# Editing an antibody Fv against a bacterial cytotoxin

Target, a bacterial cytotoxin: MKIVRTDAFKKDFEKLPKTIQEKFEKKIILFISNIKHPSLRVKKMKGHKNRWEASIDMFYRFTFEIHQDFYLFRRIGPHDDVLKRL

Starting Fv, with VH and VL each numbered sequentially: VH: QVQLQQSGPGLVKPSQTLSLTCGISGDSISNSRVSWNWLRQSPSRGLEWLGRTNYKDRWYNDYAVSMKSRITINPDTSRNQFSLQLNSVTPEDTAVYYCARLKIQYSGPVIPYFDVWGRGTLVTVSS VL: QSVLTQPPSASGTPGQRVTISCSGSSSNIGGYGANWYQQVPGKPPKLLIYYNNKRPSGVSDRFSGSKSGTSASLAISGLQSEDEADYYCEAFDISLNALVFGGGTKLTVL

Backbone model:
Amino acid sequence: MKIVRTDAFKKDFEKLPKTIQEKFEKKIILFISNIKHPSLRVKKMKGHKNRWEASIDMFYRFTFEIHQDFYLFRRIGPHDDVLKRL
Amino acid sequence: QVQLQQSGPGLVKPSQTLSLTCGISGDSISNSRVSWNWLRQSPSRGLEWLGRTNYKDRWYNDYAVSMKSRITINPDTSRNQFSLQLNSVTPEDTAVYYCARLKIQYSGPVIPYFDVWGRGTLVTVSS
Amino acid sequence: QSVLTQPPSASGTPGQRVTISCSGSSSNIGGYGANWYQQVPGKPPKLLIYYNNKRPSGVSDRFSGSKSGTSASLAISGLQSEDEADYYCEAFDISLNALVFGGGTKLTVL
């Protein structure tokens, strides 16, 4: 499975503190190997077609879509910001 | 203004479940700008964060890695309170337990800090 | 063995300025700053300083905080007998995904 990032995701990522960027890079390794790992806390977002949320830590999240051949990463940031900008 | 009222037994036998409750006045448990936390304090371990529950679009829980296998924190929206359950306790779980509100300020970085604390409950684990 | 390191004790005389240090890392204080709490014996902790140097409403301006790299400092000016308490630094740690505390500093007013 490939990972594709939206332009919005790339802009969101650039604004993150460096420590959050580094944590996300470690989470991606985990995400590729086991999307169902408990620490990712992957959940389908209610009221949306093909919108999923995963955890970086207790304050930061990212959202994505699941497609047949790839994941589309849509937004990343503080929990409130991610919820507002799906 | 915001006050946290703790209740629960002060003595628990080894291998049993420690169970505490924290009532909230002056705020809603569903306030999306805060989280509701349990901590404990002992002479040997100092202050330890145990876990939290919080509401955004749904209920979220986060637990300290060391506690994750034994801890449950549940919100109760109808009573505006939240609970701690800690399974399989040992004498090392003897501590003063606190509930606390963590305020979460969004100013570029996320800024979390404990601004309201309960009075504490001494729980002794002994046979 | 606290994630954040504080001296176990500090002391001063009334009217003096006392500082309390807190040593952390890039995974906590370095990236997120530090908070400070006062604990009078028999009472819960009380917030003094958040995010390095911010003072909540109702806290005396005799209390101030700062951050330098991965370390934080609490300063108490015009020391008073009621400042005799335990002081804790605290921070979010991204690696642990946890809120972590220093071991505490017992301040004695001589």
């Amino acid at each position: 499975m490939k990972i594709v990032r939206t332009d919005a995701f790339k802009k969101d990522f650039e604004k993150l503190p460096k420590t959050i960027q580094e944590k996300f890079e470690k989470k991606i390794i985990l995400f590729i190997s086991n999307i169902k790992h408990p620490s990712l806390r992957v959940k389908k977002m209610k009221g949306h077609k093909n919108r999923w949320e995963a955890s970086i830590d207790m304050f930061y999240r990212f959202t994505f879509e699941i497609h047949q051949d790839f994941y589309l990463f849509r937004r990343i940031g503080p929990h409130d910001d991610v919820l507002k900008r799906l | 203004q915001v006050q946290l009222q703790q209740s629960g037994p002060g003595l628990v036998k080894p291998s049993q479940t420690l169970s505490l409750t924290c009532g909230i006045s002056g705020d809603s448990i569903s306030n999306s700008r805060v989280s509701w936390n349990w901590l404990r304090q002992s002479p040997s371990r100092g202050l330890e964060w145990l876990g939290r529950t919080n509401y955004k679009d749904r209920w979220y829980n986060d637990y300290a890695v060391s506690m994750k296998s034994r801890i449950t924190i549940n919100p109760d929206t109808s009573r505006n309170q939240f609970s701690l359950q800690l399974n399989s306790v040992t004498p090392e779980d003897t501590a003063v337990y606190y509930c606390a509100r963590l305020k979460i300020q969004y100013s570029g970085p996320v800024i979390p800090y404990f601004d309201v604390w309960g009075r504490g409950t001494l729980v002794t684990v002994s046979s | 063995q606290s994630v954040l390191t504080q001296p176990p004790s500090a002391s001063g005389t009334p009217g003096q300025r006392v500082t309390i240090s807190c040593s952390g890392s890039s995974s906590n204080i370095g990236g997120y700053g530090a908070n400070w709490y006062q604990q009078v014996p028999g009472k819960p902790p009380k917030l003094l300083i958040y995010y390095n140097n911010k003072r909540p409403s109702g806290v005396s301006d005799r209390f101030s905080g700062s951050k330098s790299g991965t370390s934080a400092s609490l300063a108490i000016s015009g020391l008073q007998s009621e400042d005799e308490a335990d002081y804790y630094c605290e921070a979010f740690d991204i690696s642990l995904n946890a809120l972590v505390f220093g071991g505490g500093t017992k301040l004695t007013v001589l």

All structures here, and all verdicts on whether an edit helped, hurt or left binding alone, were computed rather than measured.

## Candidate 1: VH P112G

The edit P112G removed a proline in CDR-H3 that rested against Phe59, a loop residue of the target. Predicted affinity was far lower than for the starting design, which remained the working design. The candidate could not be placed on the target with confidence. Proline offers a nonpolar ring and also restrains the backbone, so glycine probably cost both the packing and some of the loop's shape.

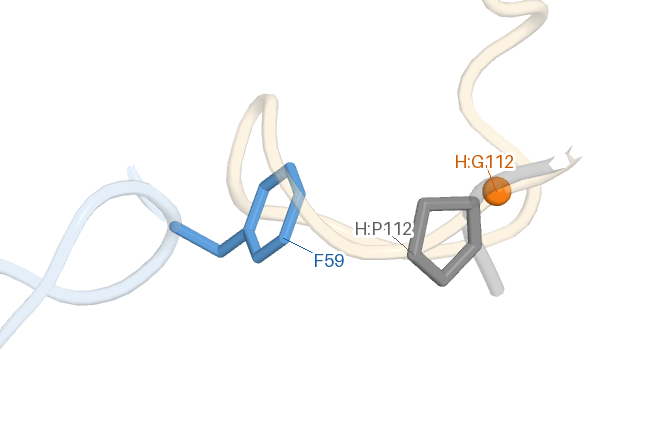
VH P112G laid onto the earlier pose beside target Phe59, with the old side chain in gray, the new residue in orange and the target in blue. In every panel, a dashed line is a polar contact in that particular model; the text counts only contacts that most of the models share.

## Candidate 2: VL Y32G

Tyr32 in CDR-L1 lay against Ile20, on a helix of the target. With Y32G, computed binding went down sharply and no reliable complex emerged. The aromatic ring presumably covered the isoleucine, which a residue without a side chain cannot do.

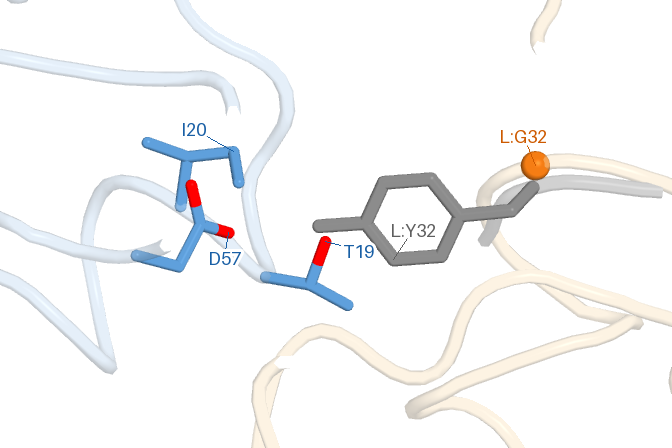
VL Y32G overlaid on the earlier pose, with target Thr19, Ile20 and Asp57.

## Candidate 3: VL F92K

F92K put a lysine in CDR-L3 where a phenylalanine had spanned target Asp57, Met58 and Phe59. The predicted affinity was much lower, and the binding orientation became uncertain. Although lysine might in principle pair with Asp57, the methionine and phenylalanine make this a largely nonpolar site, likely better served by a ring than by a charge.

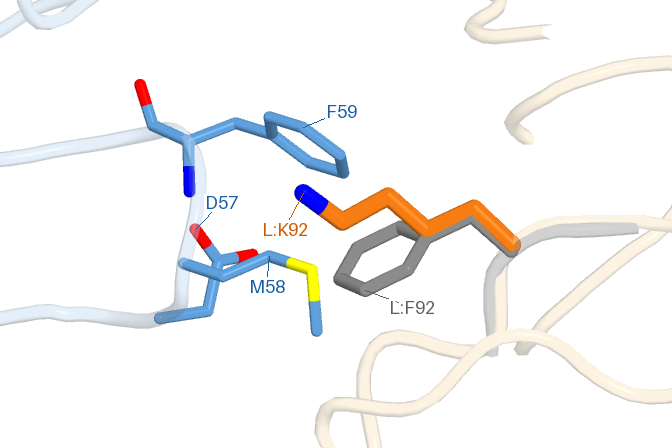
VL F92K superimposed on the earlier pose near target Asp57, Met58 and Phe59.

## Candidate 4: VL S26L

Ser26, in CDR-L1, only grazed target Thr19. Replacing it with leucine sent computed binding steeply down and left no trustworthy pose. So faint a contact does not explain the loss, though a bulky hydrophobic residue may have disturbed the loop itself.

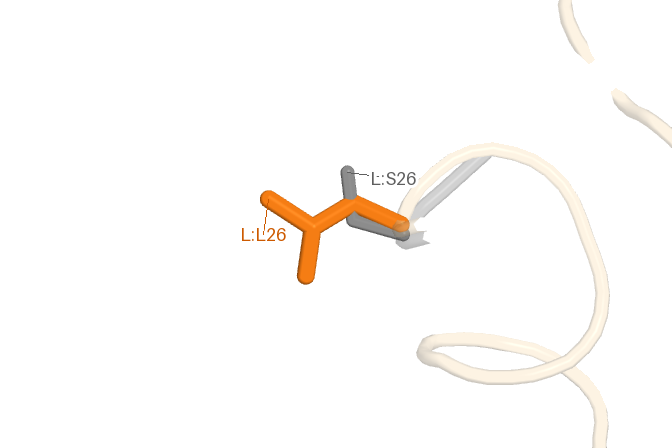
The site of VL S26L, with no target residue near enough to be drawn.

## Candidate 5: VH S32N

S32N enlarged a CDR-H1 serine that sat just within reach of target Asp80. This candidate had a far lower predicted affinity and no well-defined position on the target. The contacts give no clear reason, since the serine had contributed little directly. The working design was still the starting Fv.

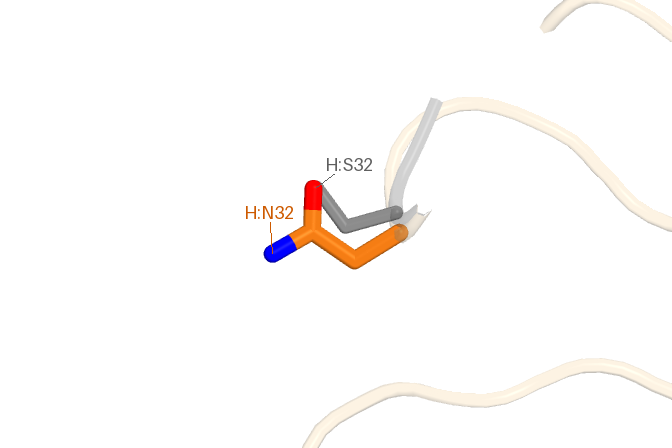
A close view of VH S32N, where no target residue lies close enough to show.

## Candidate 6: VL N97H

Asn97 of CDR-L3 nestled against target Asp57 and Met58 and hydrogen-bonded to the Met58 backbone. On changing it to histidine, computed binding dropped a long way, and the complex could no longer be modelled convincingly. A bond to the backbone demands a particular distance and angle, which the larger imidazole ring probably could not meet.

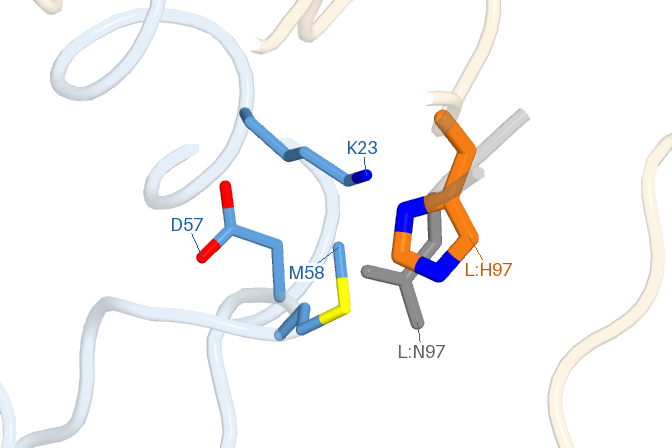
VL N97H with target Lys23, Asp57 and Met58.

## Candidate 7: VL G31A

G31A added a methyl group in CDR-L1, at a glycine that had no consistent contact with the target. Predicted affinity was higher, and this candidate became the working design.

The alanine now touched target Thr19, on the same helix as Ile20. It may have filled a small gap, and it may also have steadied the loop, since alanine allows fewer backbone conformations than glycine. The gain came despite losses elsewhere: VH Arg58 gave up its salt bridge to target Glu53, VH Tyr106 came off target Asp80, and VL Ile94 came off target Ile20.

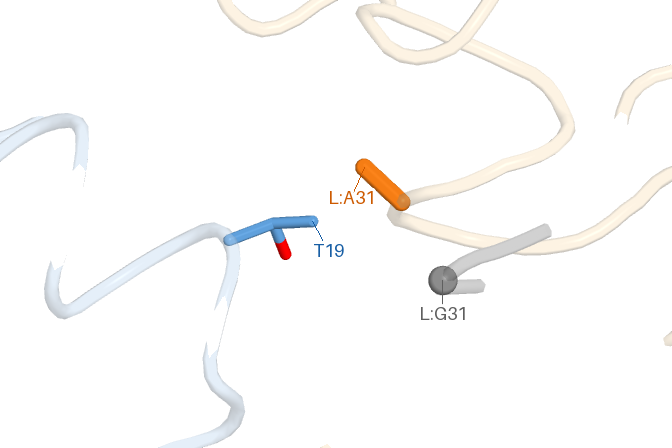
VL G31A next to target Thr19.

## Candidate 8: VH V110W

In the working design, Val110 of CDR-H3 sat among target Phe59, Tyr60 and Pro78, with its backbone hydrogen-bonded to Tyr60. V110W brought computed binding down heavily, with no dependable pose. Tryptophan is chemically at home among such rings, so the likelier problem was room: an indole in a valine-sized space could push the loop away from the target.

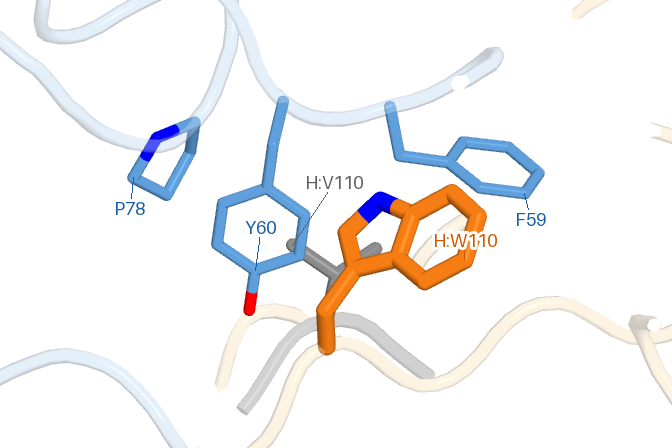
VH V110W placed on the earlier pose among target Phe59, Tyr60 and Pro78.

## Candidate 9: VH V110H

V110H tried a smaller, more polar ring at the same valine, between target Phe59, Tyr60 and Pro78. Predicted affinity was again far lower and the docking unresolved. Histidine is still larger than valine and brings nitrogens that need partners. Together, the two substitutions suggest a snug site suited to a compact aliphatic group.

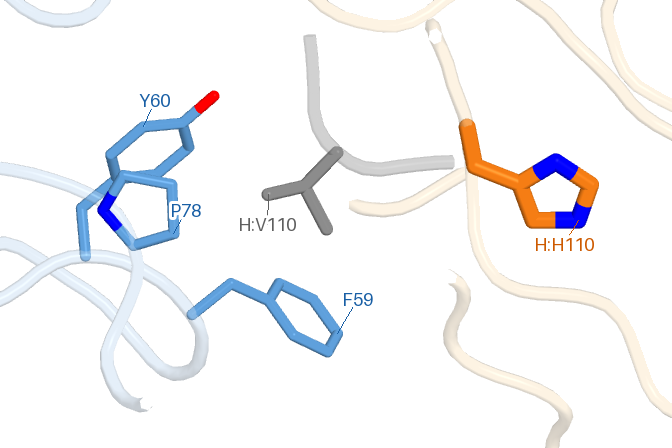
VH V110H overlaid on the earlier pose, with target Phe59, Tyr60 and Pro78.

## Candidate 10: VL N97D

N97D exchanged an amide for a carboxylate at the CDR-L3 asparagine that contacted target Asp57 and Met58 and bonded to the latter's backbone. Computed binding went up, so the working design now carried VL G31A+N97D.

Aspartate has nearly the same shape as asparagine, and it kept both the packing and the hydrogen bond. The differences appeared in VH. Tyr106 returned to target Asp80 and formed a hydrogen bond with it, while VH Arg52 and Arg58 were no longer close to the like charges of target Arg61 and Lys43, respectively. VH Tyr60 lost its hydrogen bond to target His79. These shifts may account for the gain, but the local contacts do not show how the edit produced them.

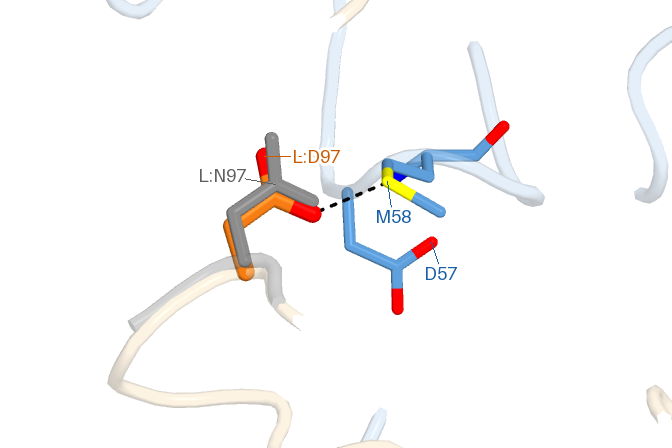
VL N97D beside target Asp57 and Met58.

## Candidate 11: VH N54Y

Asn54 in CDR-H2 had no persistent partner on the target. With N54Y, predicted affinity was essentially unchanged, and the edit was not kept. The tyrosine reached target His79, but VH Lys56 lost its packing on that same histidine. VH Arg58 also left target Lys43, and the backbone bond from VH Val110 to target Tyr60 disappeared. The new contact seems to have been traded against existing ones.

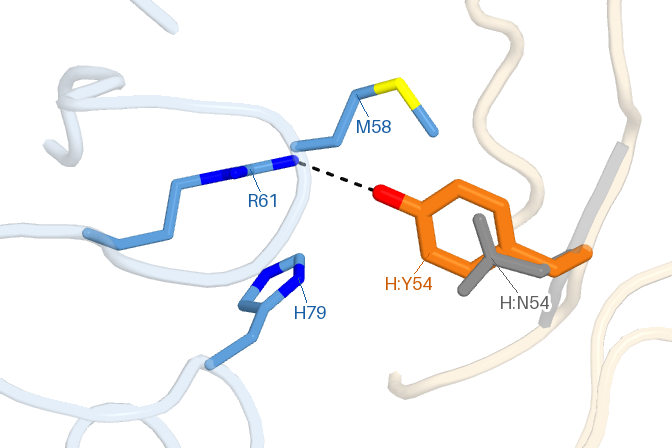
VH N54Y with target Met58, Arg61 and His79.

## Candidate 12: VH Y106D

Y106D replaced the CDR-H3 tyrosine that lay on target Pro78 and Asp80 and hydrogen-bonded to the aspartate. The result was a much lower predicted affinity, without a credible bound structure. The edit removed a ring from the proline and put a negative charge where it would likely face another, and either could have been costly.

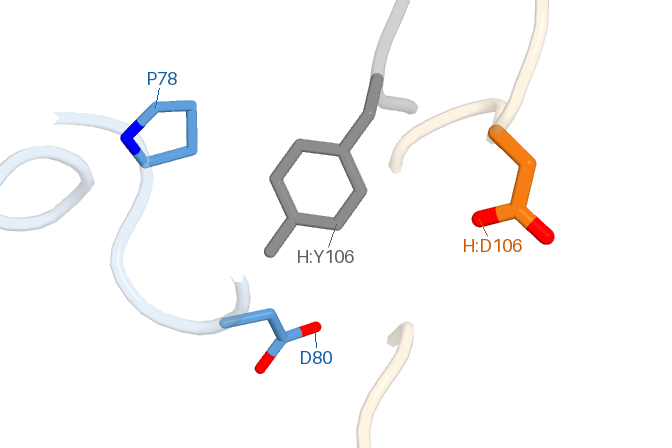
VH Y106D superimposed on the earlier pose by target Pro78 and Asp80.

## Candidate 13: VH K56S

Lys56 of CDR-H2 ran along target His79, Asp80 and Leu83, all helical residues, and formed a salt bridge with Asp80. Computed binding went down with K56S, and the working design kept its lysine.

Serine only brushed these residues and could not make the salt bridge. VH Tyr106 also lost its hydrogen bond to target Asp80, and VH Arg58 again approached the positive charge of target Lys43. Lysine probably suits this spot twice over, with a hydrocarbon stem for packing and a charged tip for the aspartate.

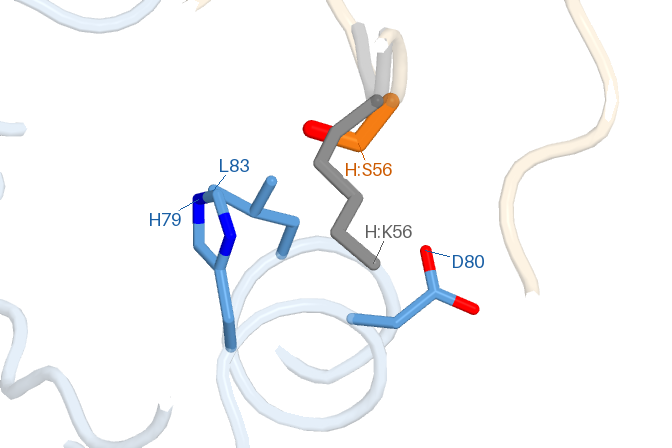
VH K56S alongside target His79, Asp80 and Leu83.

## Candidate 14: VL D97E

D97E lengthened by one methylene the aspartate that sat on target Asp57 and Met58 and bonded to the Met58 backbone. Predicted affinity came out far lower, and the pose was no longer secure. The charge was the same, so reach is the likely issue. Asparagine and aspartate both fitted here, whereas the larger histidine and glutamate apparently did not.

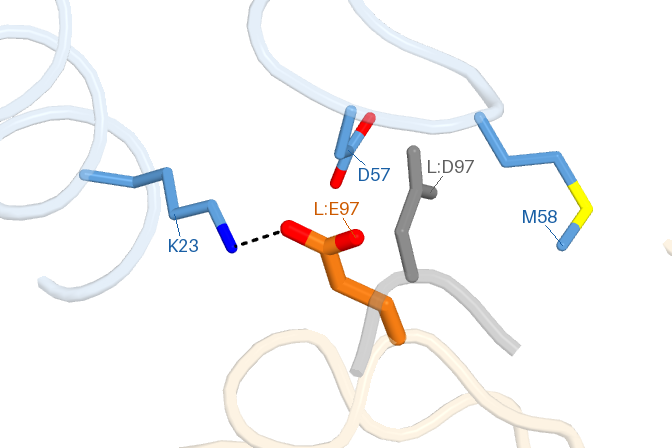
VL D97E near target Lys23, Asp57 and Met58.

## Candidate 15: VH I104V

Ile104 in CDR-H3 was one of the nonpolar residues around target Phe59, and I104V trimmed it by a carbon. Computed binding held about level, so the working design retained isoleucine. Valine still packed against Phe59, suggesting that the extra carbon contributed little.

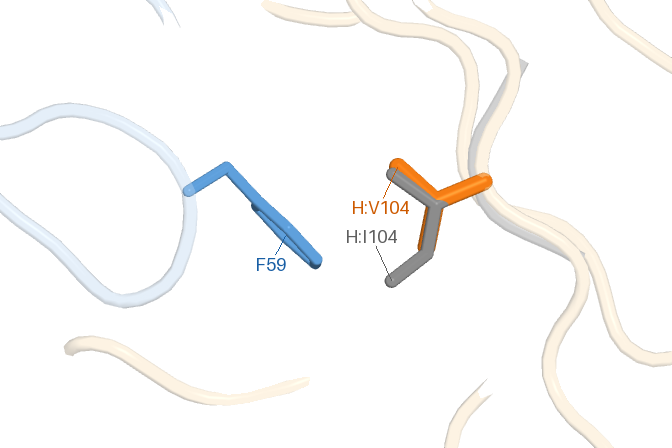
VH I104V against target Phe59.

## Candidate 16: VL A31L

A31L enlarged the CDR-L1 alanine that touched target Thr19. For this candidate, predicted affinity was much lower.

Leucine actually reached more of the target, contacting Pro17 and Ile20 as well as Thr19. However, its neighbor VL Tyr32 lost its hold on Ile20. Farther off, the hydrogen bonds from VH Tyr106 to target Asp80 and from the VH Val110 backbone to target Tyr60 were gone, and VH Arg52 was back near target Arg61. The site probably has room for a methyl group, while a larger side chain shifts the Fv out of its better fit.

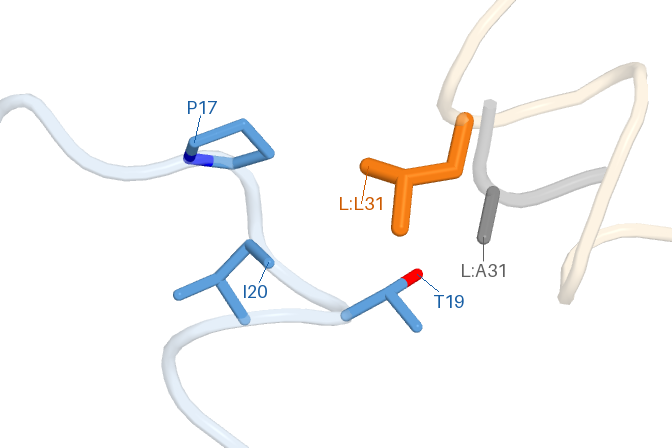
VL A31L with target Pro17, Thr19 and Ile20.

## Candidate 17: VL F92E

F92E introduced a negative charge in place of the CDR-L3 phenylalanine covering target Asp57, Met58 and Phe59. Computed binding went far down, and no convincing arrangement was found. Repulsion from Asp57 may have contributed, but lysine had also fared very poorly here, which points to the loss of the nonpolar ring as the shared cause.

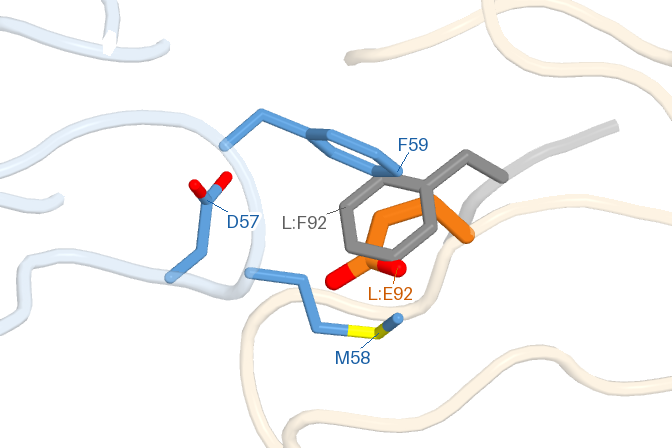
VL F92E laid onto the earlier pose at target Asp57, Met58 and Phe59.

## The resulting design

The best design was candidate 10, carrying VL G31A+N97D with VH unchanged. Its predicted affinity was far higher than that of the starting Fv, and its interface was modelled with confidence.

Final sequence: VH: QVQLQQSGPGLVKPSQTLSLTCGISGDSISNSRVSWNWLRQSPSRGLEWLGRTNYKDRWYNDYAVSMKSRITINPDTSRNQFSLQLNSVTPEDTAVYYCARLKIQYSGPVIPYFDVWGRGTLVTVSS VL: QSVLTQPPSASGTPGQRVTISCSGSSSNIGAYGANWYQQVPGKPPKLLIYYNNKRPSGVSDRFSGSKSGTSASLAISGLQSEDEADYYCEAFDISLDALVFGGGTKLTVL

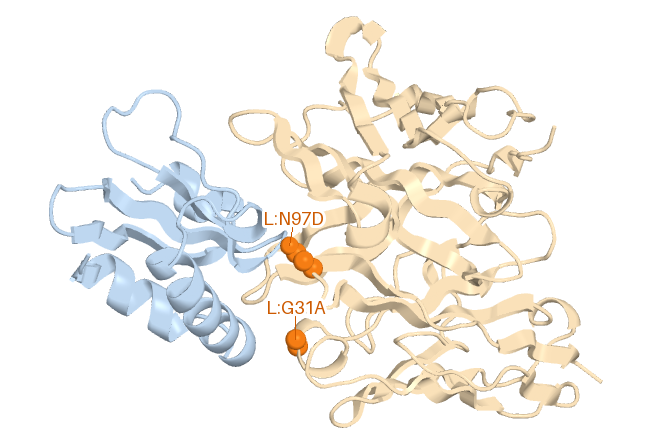
The whole final complex, with the target in pale blue, the Fv in pale orange and the side chains that differ from the start as orange spheres.

## What the predictions favor for this target

The predictions favor a close, largely nonpolar fit around target Met58 and Phe59. VH Pro112 and aromatic VL Phe92 are worth preserving, as is a compact aliphatic residue at VH 110, while VH 104 accepts isoleucine or valine. VL 97 needs a short polar side chain that can bond to the Met58 backbone, with aspartate preferred to asparagine.

On one flank, target Thr19 and Ile20 favor a small alanine at VL 31 beside the ring of VL Tyr32, which in the final model also contacted target Phe59 and Tyr60 and hydrogen-bonded to target Asp57. On the other, the stretch from target Pro78 to Leu83 favors VH Tyr106 and the long, positive VH Lys56, both engaging Asp80.

The changes to avoid are glycine at VL 32 or VH 112, a charge of either sign at VL 92, an acid or a shortened side chain facing target Asp80, and extra bulk at VH 110, VL 31 or VL 97. Even the peripheral serines, VL 26 and VH 32, did not tolerate the replacements tried. Predicted binding improved through very small changes that left the central packing intact.